# Substitutions in a minibinder against an archaeal ribonuclease HI

The binder covered an exposed stretch of β-sheet on a putative archaeal ribonuclease HI, together with an adjoining loop and parts of the surrounding helices.

Target sequence: MITVYFDGLCYPKNPGGVAAYGYLICRDKEPIWKGFGAVGEGRGMTNNVAEYEGLLAAARWLNDEEIDEKIQIRGDSELVIKQMKGEYRVNSATSKRYVPQIKELLVGKEVSFQWVPREKNEEADRLSRVAYESYVRRKKSGSDSVSAN

Starting sequence of the 93-residue minibinder: MEKGTVTFKVSVKYKKDGKEKEVKVKFKAEYEYTPKKIVVTLELENKDKDLSALDDLPGFYSVEAPGASKKKLEKALKSVKETAKDIAEQKLQ

In silico complex, binder last:
Amino acid sequence: MITVYFDGLCYPKNPGGVAAYGYLICRDKEPIWKGFGAVGEGRGMTNNVAEYEGLLAAARWLNDEEIDEKIQIRGDSELVIKQMKGEYRVNSATSKRYVPQIKELLVGKEVSFQWVPREKNEEADRLSRVAYESYVRRKKSGSDSVSAN
Amino acid sequence: MEKGTVTFKVSVKYKKDGKEKEVKVKFKAEYEYTPKKIVVTLELENKDKDLSALDDLPGFYSVEAPGASKKKLEKALKSVKETAKDIAEQKLQ
Repeated sequence: MITVYFDGLCYPKNPGGVAAYGYLICRDKEPIWKGFGAVGEGRGMTNNVAEYEGLLAAARWLNDEEIDEKIQIRGDSELVIKQMKGEYRVNSATSKRYVPQIKELLVGKEVSFQWVPREKNEEADRLSRVAYESYVRRKKSGSDSVSAN
Repeated sequence: MEKGTVTFKVSVKYKKDGKEKEVKVKFKAEYEYTPKKIVVTLELENKDKDLSALDDLPGFYSVEAPGASKKKLEKALKSVKETAKDIAEQKLQ
């Protein structure tokens, strides 16, 4: 069985901070893949964007690896989990953008979604924080880049 | 450790003055990888004042997996390219 954990953050402000995510793929409780990234900063960046980007990245991994095992996807965003389960309406511009893409990647797979409390999602949360911290560090230290005119 | 740079374009759709437009946005991806991880950093290569909402898209992506390889690097770069397109289109909405 494949278990997926995902999380996202938008910091230091929501909306408008750095959107960063993390995700973890386990087979039978053993980590087989970890991913994380900072996808943008400022306009359009929210906690929800980061959560959906993390889930989308995991869904792409599952599709690219041709996973045909039973999959359970876990997250600590009640909104995102219930929207993916069809229990909440998909009303926002953000959810309308992401939910169909994720569903398309999961077509034909045996997938369930489960909300978990934050203390049961610690590694995905840690990966999202590492992504944020790495972005901030790179932005501060890498910035003598001279634009080529 | 291996380092490199790749450039790519993504087609981005947006509306301006009531009309749907499509433009190719150029990114530079710097990568490095070790046996433990792959790191990809994006930079917008061509700035366009009509697309200034994209000026703060310095993406950063990392992958942790047993044994990095060129095949895993190629998958990471594909994922980054898809994410760059998604976020660019979202910021132009």

The binder's fourth strand paired with the target strand running from K34 to A38. Its helix lay alongside, reaching from target W33 past R60 and D64 to R97 and the loop around R43.

All structures and binding effects here were computed rather than measured, so each is a prediction. Every mutant carried one substitution and was compared with the best design so far, initially the starting sequence.

## K72->E

Predicted affinity for the K72->E mutant went down. In the binder's helix, K72 had rested against target W33, and with glutamate no reliable binding arrangement emerged. Lysine's long, positively charged side chain probably suited the aromatic ring better than a shorter, acidic one.

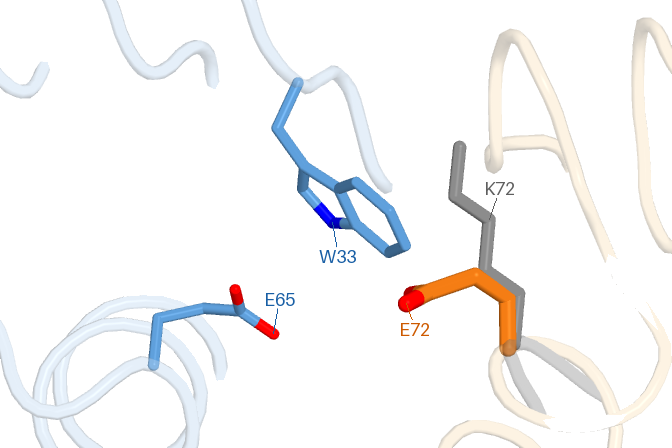
K72->E laid onto the earlier pose near target W33 and E65, with the old side chain gray, the new one orange and target residues blue. Only one of the repeated predictions is pictured each time, with dashes for its possible hydrogen bonds; the text goes by what most predictions agree on, which may be fewer bonds.

## Q90->D

With Q90->D, modelled binding dropped. This helical glutamine had hydrogen-bonded to target Y98 and the G44 backbone while touching V49 and R97. The mutant could not be placed with confidence. Aspartate is shorter and lacks the amide hydrogen donor, so it likely could not span those partners.

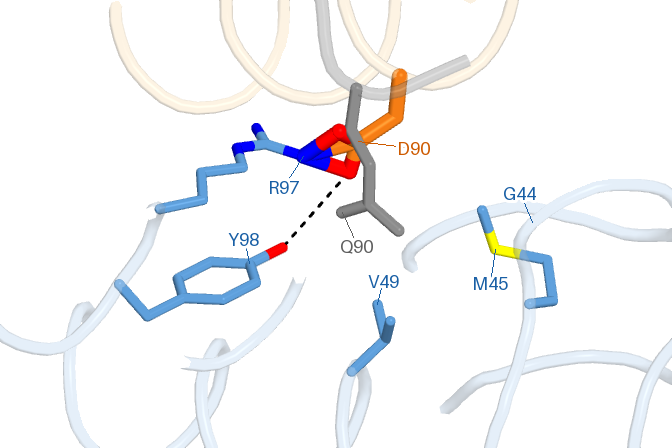
Q90->D with target G44, M45, V49, R97 and Y98.

## K75->Y

K75->Y rendered the binder neither more nor less potent in predicted binding. The helical lysine's salt bridge to target E65 gave way to tyrosine contact with target D64. Either the bridge contributed little or the new contact offset its loss. The starting design was kept.

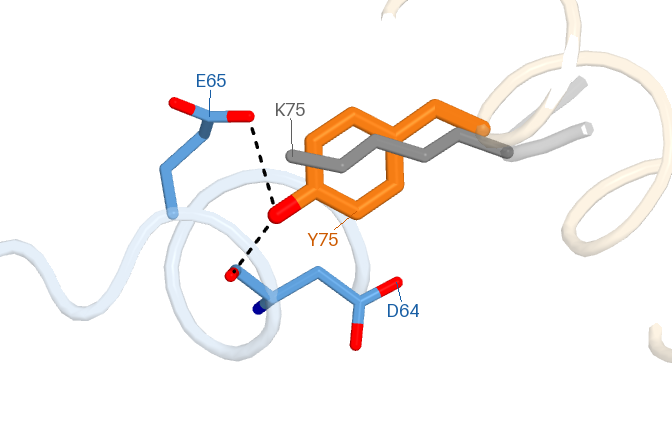
K75->Y with target D64 and E65.

## F60->P

Computed affinity fell for F60->P. On the fourth strand, F60 had nestled among target F36, A38, A131, S134 and R138, with a backbone hydrogen bond to A38. The mutant's placement was uncertain. Proline removes both the aromatic ring and the backbone NH, and either loss could have mattered.

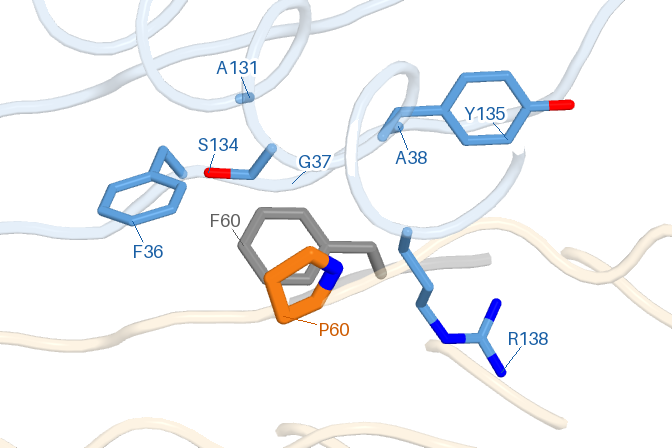
F60->P with target F36, A38, A131, S134 and R138.

## K78->V

When K78->V was tried, binding declined in the model. K78, in the helix, had formed a salt bridge with target D64, and the mutant yielded no dependable complex. Valine cannot pair with an acid and is a poor helix former, so the cost may have been partly structural.

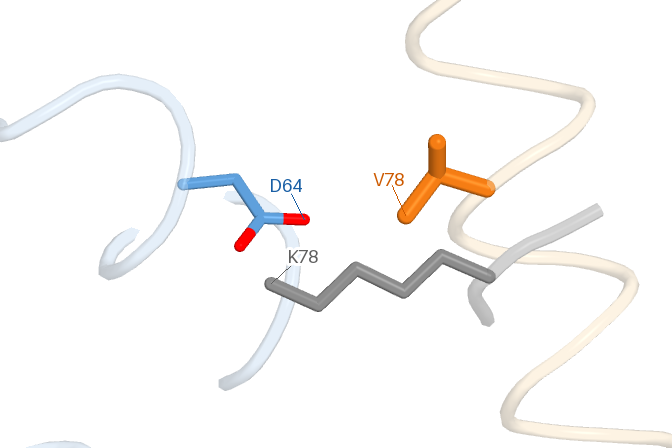
K78->V with target D64.

## T41->A

T41->A left the binder's predicted potency about the same and was not retained. Both threonine and alanine at this third-strand position only grazed target R138, suggesting a peripheral role. Elsewhere, binder K75 gained a hydrogen bond to the target D64 backbone, while binder D86 lost a backbone hydrogen bond involving target R97.

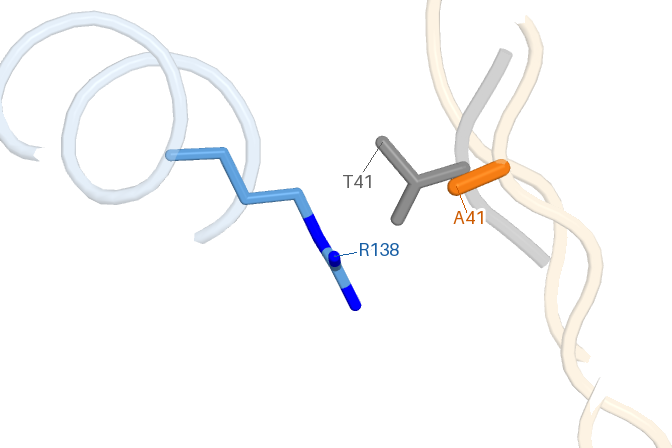
T41->A with target R138.

## I87->F

Predicted affinity decreased for I87->F. The isoleucine had projected from the helix onto target V39 and E53, whereas the phenylalanine mutant had no well-defined pose. Both residues are hydrophobic, which suggests that the larger, flat ring did not fit the available space.

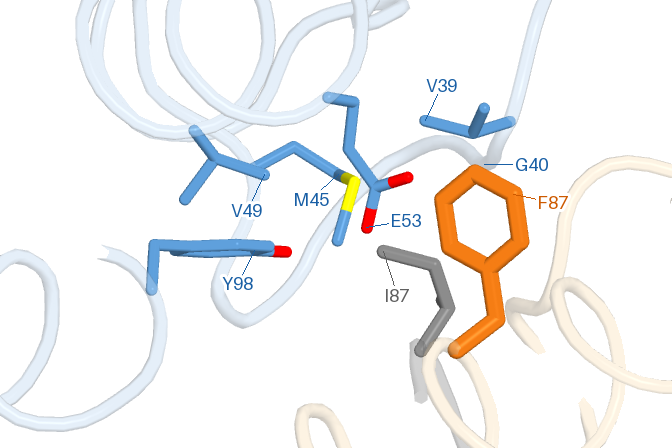
I87->F laid onto the earlier pose, with target V39, M45, V49 and E53.

## K75->R

With K75->R, modelled binding held steady. Arginine preserved the salt bridge to target E65, touched target D64 and hydrogen-bonded to its backbone. Additional contacts thus need not improve a design. Together with the tyrosine result, this pointed to a tolerant helix position, and lysine stayed.

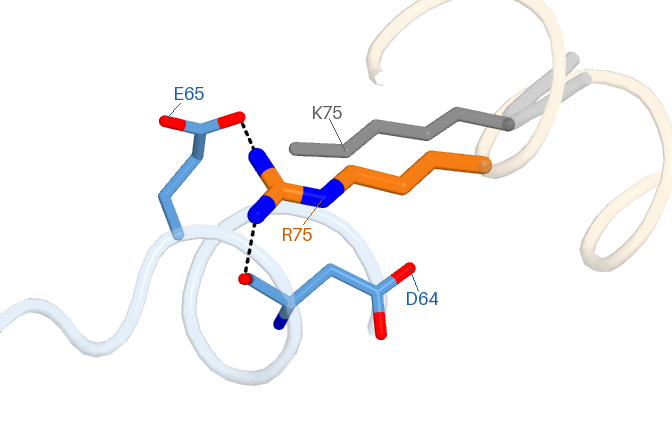
K75->R with target D64 and E65.

## Y61->Q

Y61->Q made the binder less potent at binding, by prediction, and left its placement unresolved. On the fourth strand, Y61 had only brushed target Y21, F36, G37 and A38. Such light contacts do not explain the loss, although the ring may have helped support the pairing strand.

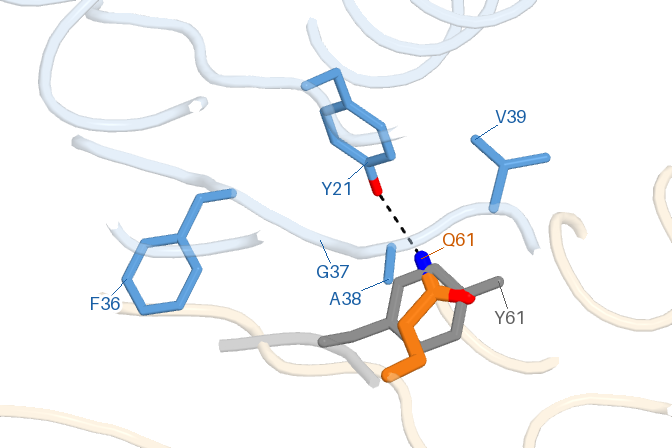
Y61->Q with target Y21, F36, G37, A38 and V39.

## K91->F

Expected affinity went down for K91->F. Near the end of the helix, K91 had hydrogen-bonded to the backbone of target E41 and R43 and lain against M45. No convincing complex emerged for the mutant. A phenyl ring cannot donate hydrogen bonds, so it probably left the loop's carbonyls without a partner.

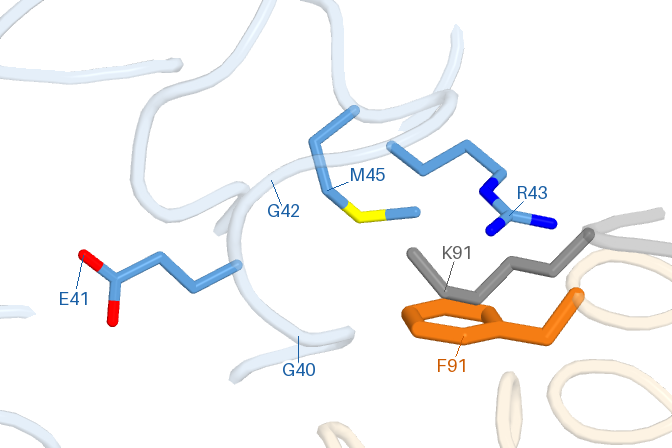
K91->F with target E41, R43 and M45.

## E64->K

On trying E64->K, modelled binding dropped sharply. Binder E64, on the fourth strand, had shared a backbone hydrogen bond with target K34 and touched F36. The mutant could not be positioned reliably. Lysine can make the same backbone bond, so a likelier cause was placing positive charge near basic target residues such as K34.

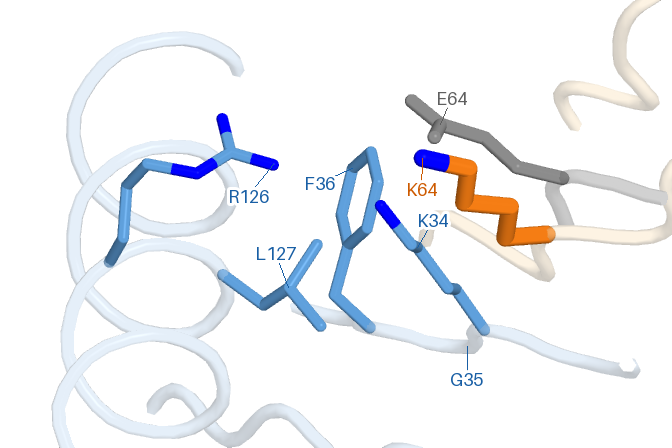
E64->K laid onto the earlier pose, with target K34, F36, R126 and L127.

## F60->N

F60->N rendered the binder less potent in the prediction, again without a trustworthy pose. Unlike proline, asparagine retains the backbone NH for pairing with target A38. Since both replacements fared worse, the shared loss of the ring between target F36 and R138 was the simplest explanation.

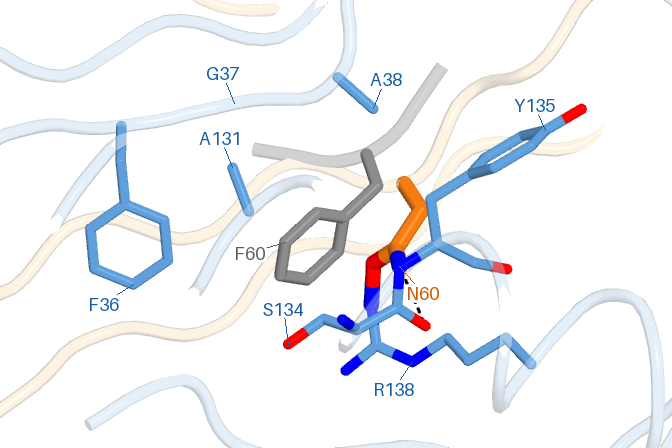
F60->N with target F36, A38, A131, S134 and R138.

## V40->I

Predicted affinity rose greatly for V40->I, which became the best design so far. Neither residue at this third-strand position made steady contact with the target. Elsewhere, binder K75 gained a hydrogen bond to the target D64 backbone, binder D86 gained one to target Q101, and binder Q90 settled against target Y98.

Meanwhile, binder K75 and K78 lost their salt bridges, and binder E82 no longer lay closely against target R60. The K78 bridge was therefore dispensable in this design. The contacts do not readily explain the gain, but the extra methylene may have adjusted the binder's internal packing and the seating of its helix.

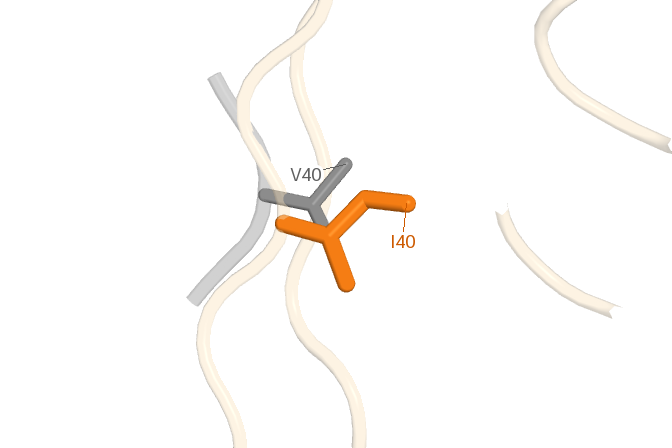
V40->I, with no target residue close enough to be drawn.

## P58->G

Adding P58->G to the I40 design raised modelled binding substantially, and both substitutions were carried forward. In the loop before the fourth strand, proline had by now only skimmed target Y135. Glycine lightly touched Y135 too, along with target A38, V39 and G40.

Binder D56 gained contact with target E41, and binder Y61 with target G37 and V39, while the hydrogen bond from binder D86 to target Q101 disappeared. Glycine permits backbone angles that proline forbids, which plausibly let the loop and strand settle closer to the target.

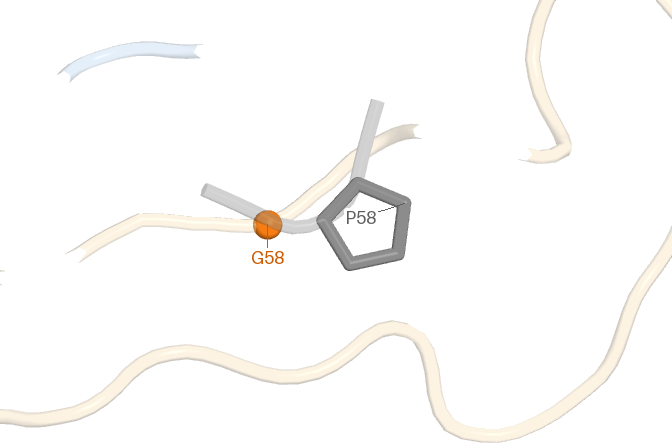
P58->G, with no target residue near enough to be shown.

## G59->H

G59->H made the binder far less potent in predicted binding than the I40/G58 design. At the start of the fourth strand, glycine had made only faint contact with target A38 and Y135. Histidine formed a backbone hydrogen bond with A38 and leaned against target Y135 and R138, and binder K91 gained contact with target M45.

However, binder Y61 lost its contacts with target Y21 and V39. Even relief of the like-charge approach between binder D86 and target E53 did not compensate. The added bulk may have shifted the strand out of its favored position, and glycine was kept.

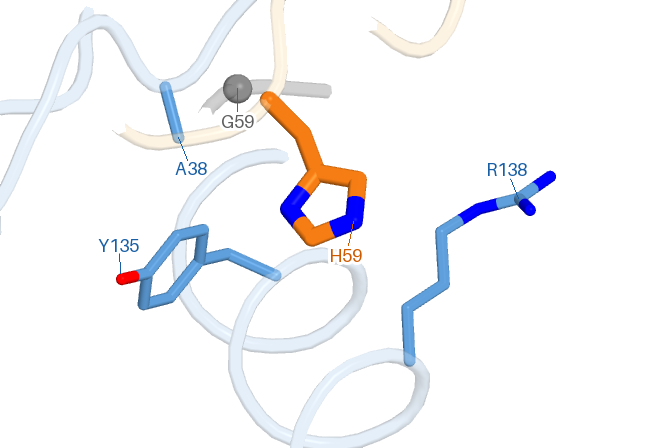
G59->H with target A38, Y135 and R138.

## E82->L

Computed affinity fell steeply for E82->L, so it was dropped. The helical glutamate had formed a salt bridge with target R60, whereas leucine lay against target D64. Binder E64 gained contact with target K34, but binder D56, Y61 and D86 lost close contact with target E41, G37 and R97, respectively. A hydrocarbon side chain probably suited this charged patch poorly, with effects spreading across the interface.

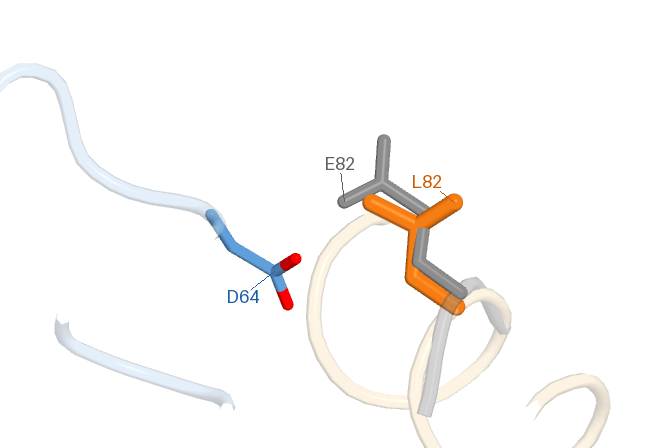
E82->L with target D64, the old binder laid onto the new pose.

## What the predictions favor for this target

The best design overall combined V40->I and P58->G. Its predicted binding was far better than that of the starting design, and its interface was modelled with confidence.

Final sequence: MEKGTVTFKVSVKYKKDGKEKEVKVKFKAEYEYTPKKIVITLELENKDKDLSALDDLGGFYSVEAPGASKKKLEKALKSVKETAKDIAEQKLQ

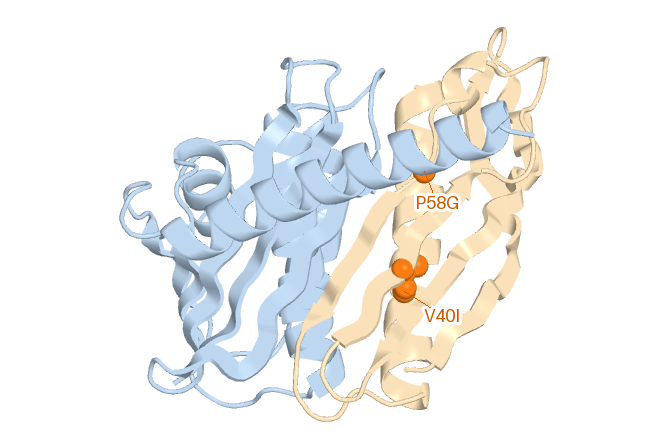
The final complex, with the target pale blue, the binder pale orange and the side chains that differ from the start as orange spheres.

The predictions favor a binder that extends the target's sheet, with binder F60, S62 and E64 pairing through their backbones with target A38, F36 and K34. Along that strand, they favor aromatic rings at 60 and 61 and glutamate over lysine at 64. Glycines at 58 and 59 appear to help it settle, and isoleucine at 40 seems to act indirectly.

On the binder's helix, they favor K72 against target W33, the aliphatic I87 against target V39 and M45, and acidic E82 opposite target R60. Binder D86 and E89 also paired with target R97, though neither was varied. Long hydrogen-bonding side chains suit the helix end, with Q90 reaching target Y98 and K91 the backbone of target E41 and R43. Positions 41 and 75 tolerated the replacements tried.

The models argue against extra bulk at 59 or 87, loss of either strand ring, charge reversal at 64 or 72, a short acid at 90, and the hydrophobic replacements tried at 78, 82 and 91.